# Side-chain changes in a nanobody designed against bacterial dihydrofolate reductase

The target was a bacterial dihydrofolate reductase, the enzyme that reduces dihydrofolate to tetrahydrofolate. The site spanned several β-strands, neighbouring loops and a helical proline, and mixed hydrophobic with charged side chains. All structures and outcomes were computed rather than measured, with each change judged from a predicted interface.

Target sequence: MIISFVVAMDDHRLIGANCRLPWHLSADLKYFRRLTMGKPILMGRGTHESIGRPLPGRHNIVVTHNPHYEAPGCTVVPTVEAGLQAAGEAEEVMVIGGAALYQQLLPQAHRIYLTLIWGTFRGDTWFPDFDPADWTEVWREDHGPDSQNPYPYSFIRLERAIGKKQGGTGPPC

Starting nanobody sequence: QVQLVESGGGLVQAEGSLRLSCLVSGDVSGLRRVGWYRQAPGKQREFVARIFWDGSTDYADSVRGRFTISKDNSKKTLYLQMGSLQPEDTAVYYCRLMDWRSYWGQGTQVTVSS

Co-folded model of the target and the binder:
């Protein structure tokens, strides 16, 4: 099973402000829907509450340690591991946040569907640090601003680098 | 492939001026977040100045009022105008393009003699 992150961030890796996105970008909302449709989506309680309803056409899995948490239309699980198990036989599980869930799953993540919003926003939640050497950019679309998207933005697909270092001496990087 | 090439460094007397340039080439759609950093001998690399997609700027306190960052998106070139130079400004100056990862130039030496 492929573990994929879906995340939008500003030019300082900001992903949230007061449990909300600090921007409105119609193109990102459409891209998010296209990426996730028909797939299991894995989220923390904060992200579920920010969305406010189960997203249609997707298996909504909410991770919380609260055994009494009720989320009608969602699968509620106590751990990240149980969330991955609840995704079942799916080929790909889409991790949609928040920061704590990204932090826990980053060592296991295979893909990042990254939206970079080229602006600086104020907020309180950031995507965790990751080593760029572990990741390969395999696809990109760069976009200027338009009437529905007031900032420049880029869609970037990163895949975890499967580097086989054979222990030999190579030229400097 | 993205490449950054700095130029304009050299030897200058104290109170003198220099203009650094950084040519950005490769598959990049613009100078959305670019800046200058410097590293003096025996010191850590430090922030100098940066400019954002909307033209807003940010400066280290040590250079504010003396240095001016600018860019020309059509030429894909970043500039640093350095005035009132002091011996403490002696360093290798690096251009940086910030994307999901950082791209760095090879650096250009600036030496300010007393």
């Amino acid at each position: 099973m492929i573990i994929s992150f879906v995340v939008a961030m500003d030019d300082h890796r900001l992903i949230g402000a007061n449990c909300r996105l600090p921007w409105h970008l119609s193109a990102d909302l459409k891209y998010f829907r296209r990426l996730t449709m028909g797939k299991p989506i894995l989220m923390g309680r904060g992200t579920h509450e920010s969305i406010g309803r189960p997203l249609p056409g997707r298996h909504n899995i909410v991770v919380t340690h609260n055994p009494h948490y009720e989320a009608p239309g969602c699968t509620v699980v106590p751990t990240v591991e149980a969330g991955l198990q609840a995704a079942g036989e799916a080929e790909e599980v889409m991790v949609i946040g928040g920061a704590a869930l990204y932090q826990q799953l980053l060592p296991q993540a295979h893909r990042i569907y990254l939206t970079l919003i080229w602006g600086t926003f104020r907020g309180d939640t950031w995507f965790p640090d990751f080593d760029p050497a572990d990741w390969t950019e395999v696809w990109r679309e760069d976009h200027g601003p338009d009437s529905q998207n007031p900032y420049p933005y880029s869609f970037i697909r990163l895949e975890r680098a499967i580097g086989k270092k054979q222990g030999g001496t190579g030229p400097p990087c | 492939q993205v490449q950054l090439v700095e130029s304009g460094g050299g030897l200058v007397q104290a109170e003198g001026s220099l203009r650094l340039s950084c040519l950005v080439s490769g598959d990049v759609s613009g100078l959305r977040r670019v800046g200058w950093y410097r590293q003096a001998p025996g010191k850590q690399r430090e922030f100098v100045a940066r400019i954002f997609w909307d033209g807003s700027t940010d400066y280290a306190d040590s250079v504010r009022g003396r240095f001016t960052i600018s860019k020309d998106n059509s030429k894909k070139t970043l500039y640093l105008q350095m005035g009132s130079l002091q011996p403490e400004d002696t360093a290798v100056y690096y251009c940086r393009l910030m994307d999901w990862r950082s791209y760095w130039g090879q650096g250009t030496q600036v030496t300010v003699s007393s």

Residues were numbered sequentially along each chain, without an antibody numbering scheme. All changes were in the nanobody. Each trial was built on and compared with the best design so far, and changes were carried forward only where stated.

## Trial 1: R33V and W100F

R33 in CDR1 formed a salt bridge with target D11 and hydrogen-bonded to H12. W100 in CDR3 lay in a hydrophobic patch of target F130, P132, W135, I156 and L158 and hydrogen-bonded to E137. Together, R33V and W100F were predicted to boost binding, and both were carried forward.

The nanobody shifted, placing V33 against target W118 while F100 retained most of the patch. Nanobody R50 took over the D11 salt bridge, and F52 met target W118 and P152. This rearrangement may have outweighed the lost hydrogen bonds, although neither change could be credited alone.

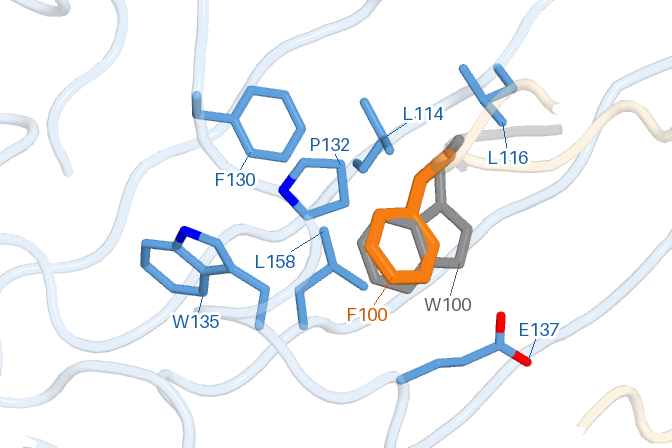
W100F near target F130, P132, W135 and L158, with the old side chain gray, the new one orange and target residues blue. Here and below, any dashes link polar atoms that lie close in one sampled model; the text follows the consensus of the predictions, so the two can differ.

## Trial 2: R50F and R96D

Both arginines engaged target D11, R50 in CDR2 through its salt bridge and R96 in CDR3 through a hydrogen bond to the backbone. With R50F and R96D, predicted binding was greatly reduced. The nanobody could not be placed reliably. Removing two positive charges and adding a negative one near an aspartate was probably unfavorable.

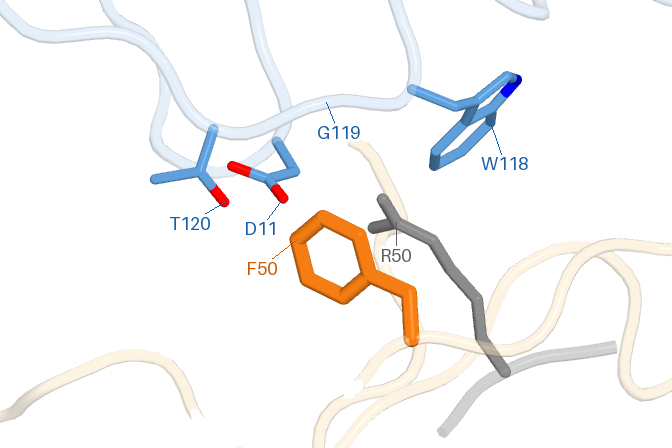
R50F with target D11, W118 and G119.

## Trial 3: R96G and R101L

R96G and R101L replaced two CDR3 arginines, which contacted the target's D11 backbone and P132, respectively. The pair was predicted to diminish binding sharply. L101 reached target P132, W135, T136 and L158, but G96 made no stable contact, the nanobody moved, and its M98 left target D11 and W118. The added hydrophobic contact apparently could not compensate for releasing the D11 loop.

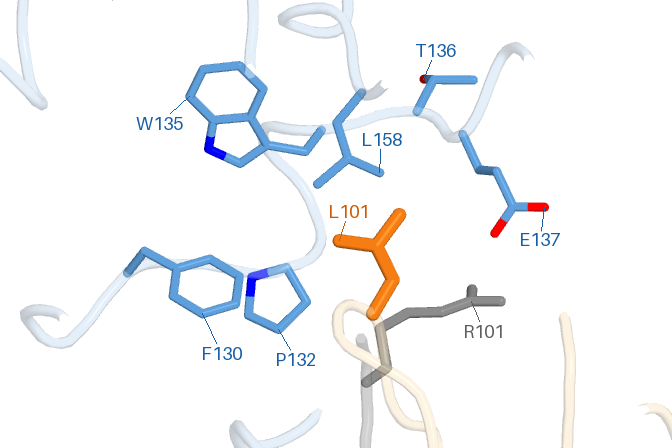
R101L beside target P132, W135, T136 and L158.

## Trial 4: R32Y and F100Y

R32 in CDR1 formed a salt bridge with target D142 while resting against the like-charged R140, and F100 occupied the hydrophobic patch. Changing both to tyrosine caused a large reduction in predicted binding. Y32 hydrogen-bonded to D142 but offered no opposite charge. Y100 gained target L114, I156 and a hydrogen bond to E137, while leaving P132 and W135. Either the lost ion pair or the altered packing could have contributed.

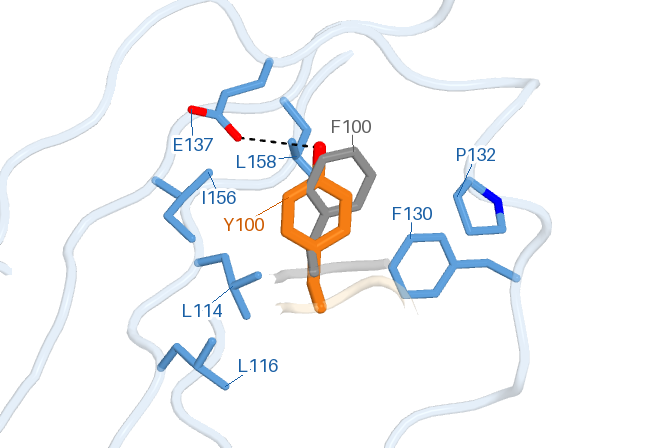
F100Y among target L114, F130, E137, I156 and L158.

## Trial 5: D99N and F100Y

D99N altered a CDR3 residue that only grazed target L116, W118 and R140, and F100Y added a hydroxyl to the ring in the hydrophobic patch. Predicted binding was essentially unchanged, and the pair was not kept. N99 hydrogen-bonded to R140, and Y100 lay against target L114, F130, I156 and L158. Unless D99N masked a cost of the tyrosine, this pointed to R32Y as the main liability in trial 4.

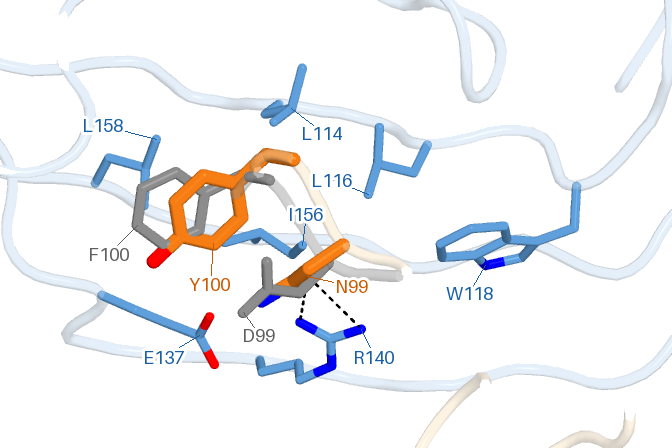
F100Y and D99N with target L114, R140, I156 and L158.

## Trial 6: R32Q and D99N

R32Q neutralized the partner of target D142, and D99N neutralized the aspartate lying loosely beside target R140. The combination was predicted to diminish binding. Q32 still touched R140 but lost the salt bridge, whereas N99 hydrogen-bonded to target E137 and R140. Those new bonds seemed to be worth less than the charge pair with D142.

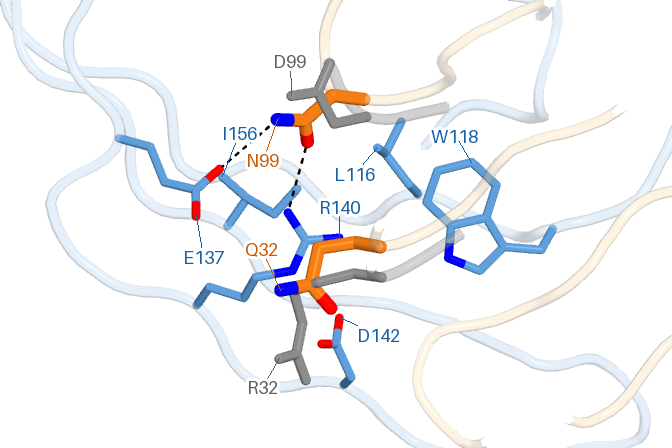
D99N and R32Q near target E137, R140 and D142.

## Trial 7: D99P and F100L

D99P and F100L changed adjacent residues, one skimming target L116, W118 and R140 and the other seated against F130, P132, W135 and L158. Predicted binding fell steeply, and no dependable arrangement of the complex emerged. Proline may have distorted CDR3, and leucine may have covered the patch less well than an aromatic ring.

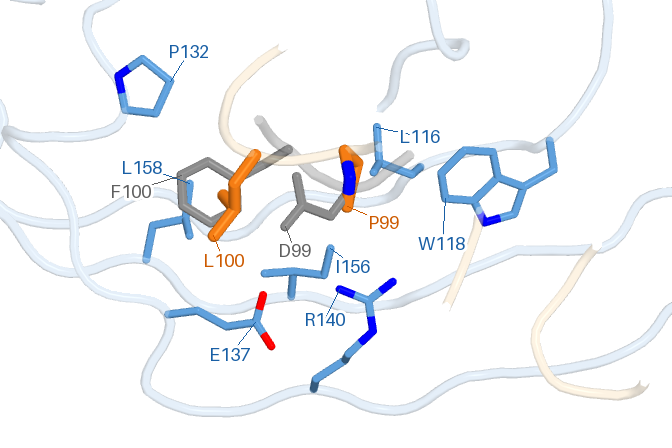
F100L and D99P with target W118, P132, R140 and L158.

## Trial 8: F100T and R101L

F100T and R101L replaced the ring in the hydrophobic patch and the arginine on target P132. Predicted binding was reduced. T100 hydrogen-bonded to target E137 and R140 and touched I156 and L158, while L101 covered F130 and P132. Neither reached target W135, and the polar contacts probably did not repay the loss of the large ring.

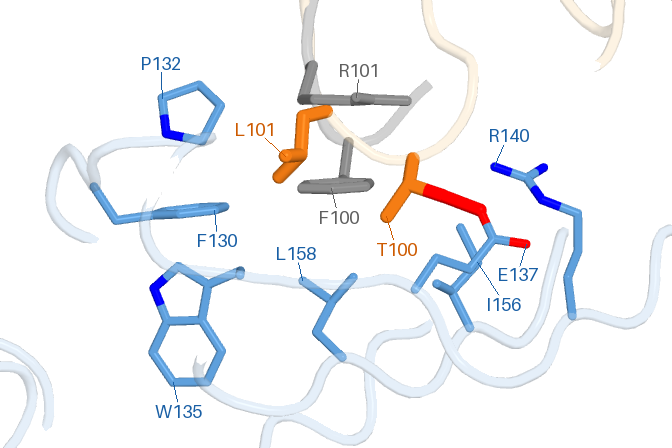
F100T and R101L beside target F130, P132, E137 and R140.

## Trial 9: F52M and W53Y

In CDR2, F52 and W53 both rested on target W118 and P152, with W53 extending to D142 and H143. F52M with W53Y was predicted to diminish binding greatly. The complex was too uncertain to assign contacts. A flexible methionine and a smaller ring may have failed to reproduce the broad surface of the original aromatic pair.

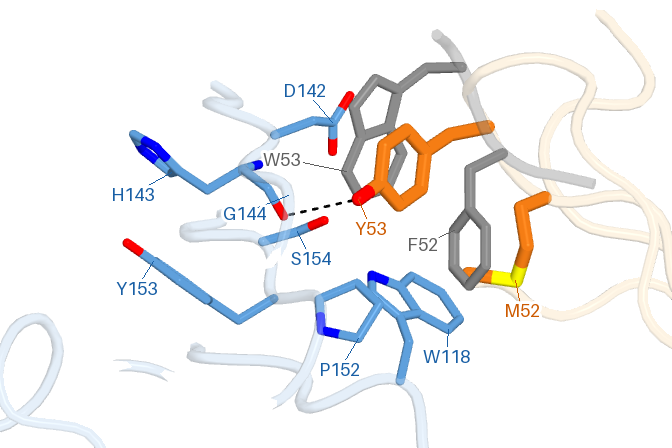
W53Y and F52M with target W118, D142, H143 and P152.

## Trial 10: V33P and F100L

V33 leaned on target W118, and F100 on the hydrophobic patch. After V33P and F100L, predicted binding was much weaker, with no reliable placement of the nanobody. As in trial 7, leucine at position 100 came with a proline, so backbone strain and the loss of aromatic packing remained inseparable explanations.

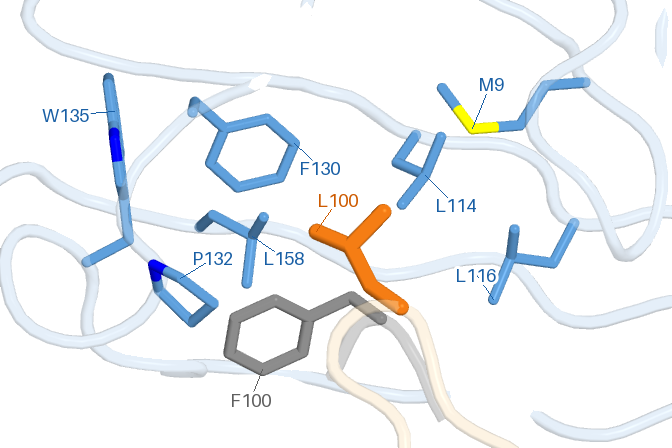
F100L among target F130, P132, W135 and L158.

## Trial 11: F52Y and D99N

F52Y added a hydroxyl to a ring contacting target W118 and P152, and D99N removed the charge near target R140. These changes reduced predicted binding. Y52 kept the same partners and N99 gained a hydrogen bond to R140, so the contacts did not explain the decline.

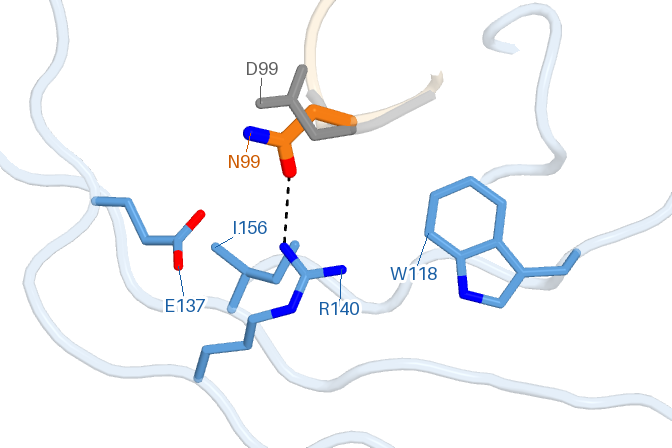
D99N near target W118, E137 and R140.

## Trial 12: V33Y and F100K

V33Y enlarged the residue against target W118, and F100K put a charged side chain in place of the ring on the hydrophobic patch. A large loss of binding was predicted, and the nanobody's position was uncertain. Tyrosine may have crowded W118, and burying lysine among nonpolar residues would be expected to carry a desolvation cost.

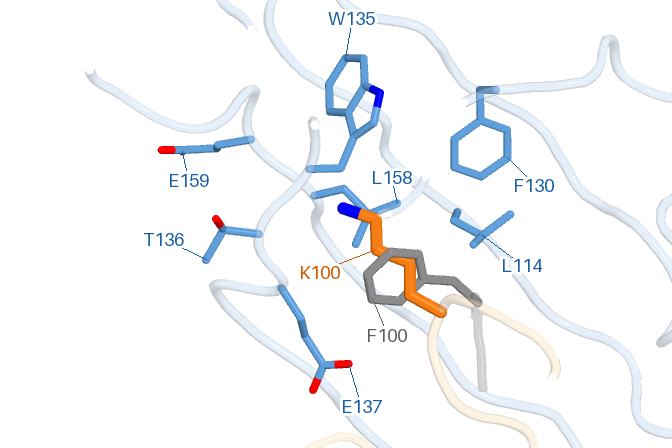
F100K, laid onto the earlier design's pose, with target F130, W135, E137 and L158.

## Trial 13: R32A and F52Y

R32 paired with target D142, and F52 contacted target W118 and P152. Combining R32A with F52Y greatly diminished predicted binding. A32 only brushed target R140, while Y52 again kept its partners. The drop exceeded that of trial 11, which shared F52Y, consistent with an important role for the D142 salt bridge.

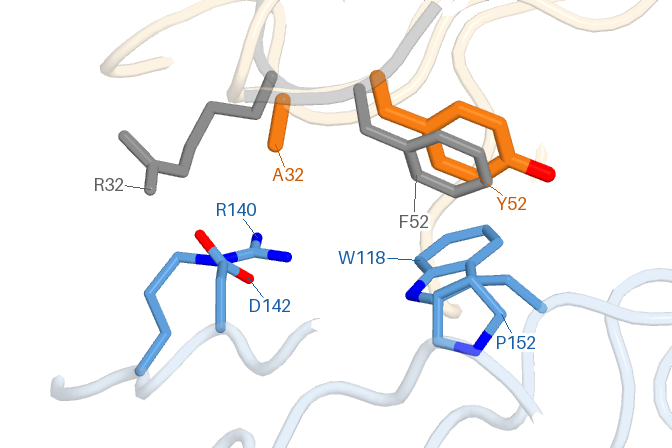
F52Y and R32A with target W118, R140, D142 and P152.

## Trial 14: R32L and R50Y

R32L and R50Y replaced the arginines paired with target D142 and D11, respectively. Predicted binding dropped sharply, and the complex could not be modelled with confidence. Removing the charged partners of both aspartates at once was a plausible cause.

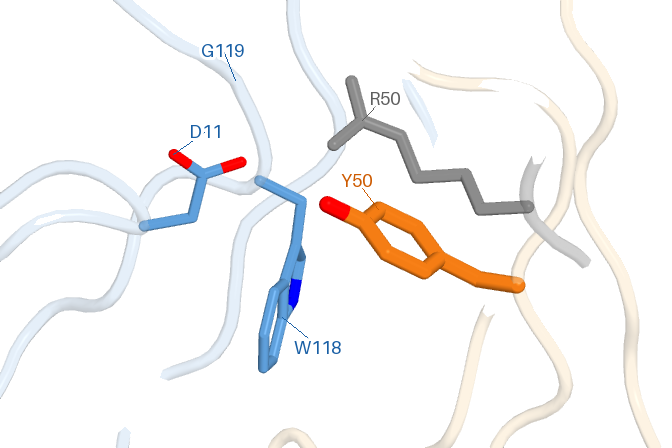
R50Y beside target D11, W118 and G119.

## Trial 15: R50S and D99E

R50S shortened the partner of target D11, and D99E lengthened the acid lightly touching target L116, W118 and R140. The changes were predicted to diminish binding. S50 had no persistent target contact, nanobody M98 lost its packing against D11, and E99 remained peripheral. The longer acid apparently offered nothing to offset the missing salt bridge.

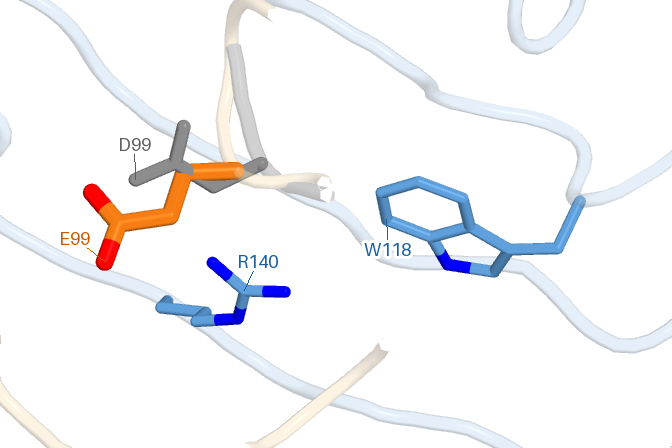
D99E with target W118 and R140.

## Trial 16: D99T and R101Y

D99 made only glancing contacts with target L116, W118 and R140, and R101 lay on target P132. With D99T and R101Y, predicted binding was greatly improved, and this variant became the best design so far.

Y101 kept P132, added target F130 and hydrogen-bonded to D129. T99 remained loosely engaged, but neighbouring F100 gained target E137 and I156. Tyrosine plausibly suited the rim of the patch, offering a ring to nonpolar residues and a hydrogen bond to an acid, while threonine may have helped the loop settle. Their separate contributions were not resolved.

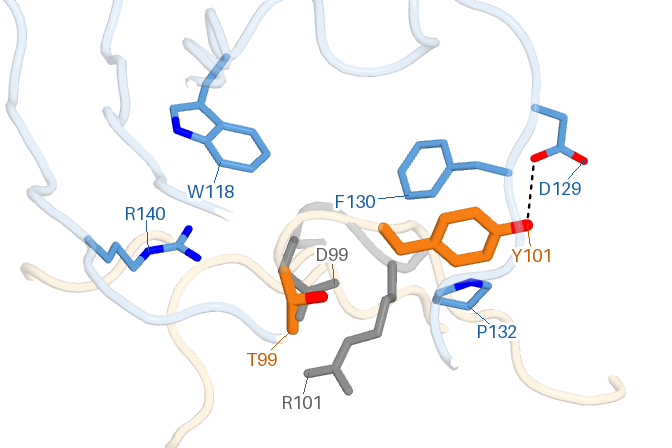
D99T and R101Y near target D129, F130, P132 and R140.

## Trial 17: W53F and R96I

W53 spanned target W118, D142, H143 and P152, and R96 hydrogen-bonded to the target's D11 backbone. W53F and R96I together were predicted to diminish binding severely. F53 no longer reached P152, and I96 made no lasting contact. Both losses may have mattered, as trials 2, 3 and 9 had also suggested for these positions.

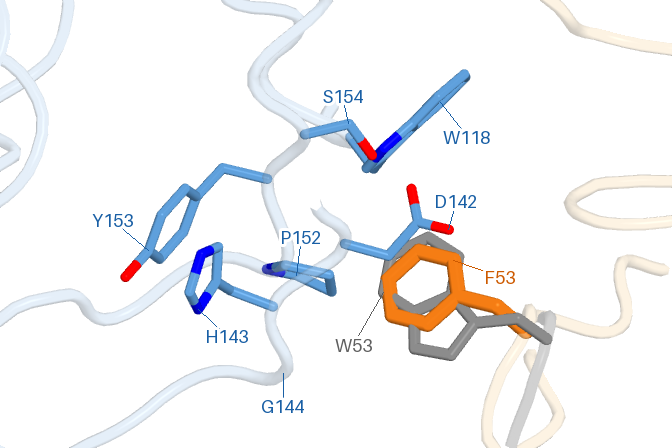
W53F among target W118, D142, H143 and P152.

## Trial 18: M98Y and F100Y

M98 in CDR3 lay against target D11 and W118, and F100 covered the hydrophobic patch and target E137. Predicted binding was reduced when both became tyrosine. Y98 kept the same partners, while Y100 exchanged packing against target W135 for hydrogen bonds to the P132 and W135 backbones. Extra bulk or a partly buried hydroxyl may have been costly, but the contacts gave no clear cause.

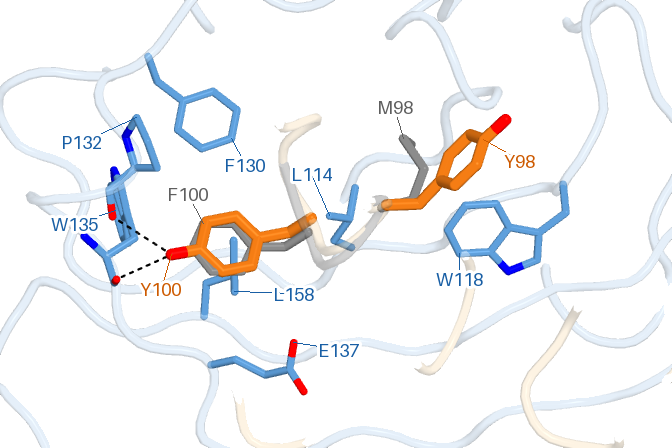
F100Y and M98Y with target W118, F130, P132 and W135.

## The resulting design and the target's preferences

The best design overall came from trial 16 and carried R33V, D99T, W100F and R101Y. Its predicted binding was greatly improved over the start, and its interface was modelled with confidence.

Final nanobody sequence: QVQLVESGGGLVQAEGSLRLSCLVSGDVSGLRVVGWYRQAPGKQREFVARIFWDGSTDYADSVRGRFTISKDNSKKTLYLQMGSLQPEDTAVYYCRLMTFYSYWGQGTQVTVSS

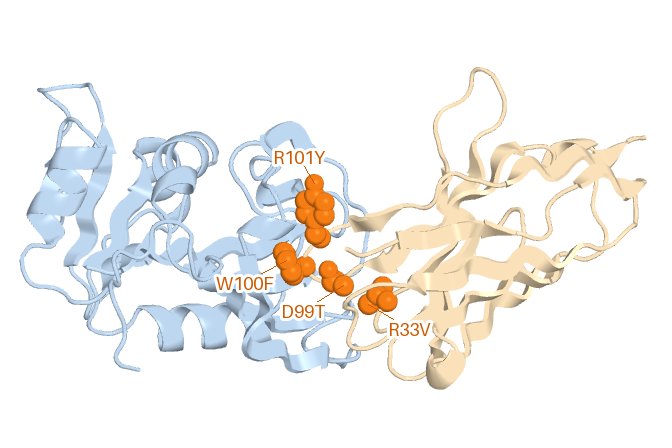
The whole final complex, with the target pale blue, the nanobody pale orange and side chains that differ from the start as orange spheres.

The predictions favored a nanobody that covered two hydrophobic areas and paired with the nearby aspartates, although changes always came in pairs and single-position preferences were therefore inferences. On the target patch of F130, P132, W135, I156 and L158, they favored phenylalanine at nanobody position 100, with tyrosine at 101 reaching target D129 and a small, neutral threonine at 99. Around target W118 and P152, they favored the nanobody's aromatic F52 and W53, supported by compact V33 and flexible M98. Arginines were preferred at position 32, facing target D142, and at 50 and 96, holding the side chain and backbone of target D11.

The predictions disfavored variants that removed any of those three arginines, altered the CDR2 aromatic pair, introduced proline at 33 or 99, enlarged 33 or 98 to tyrosine, or placed a non-aromatic residue at 100. New hydrogen bonds did not improve predicted binding when they came at the expense of the D142 salt bridge or the ring at position 100.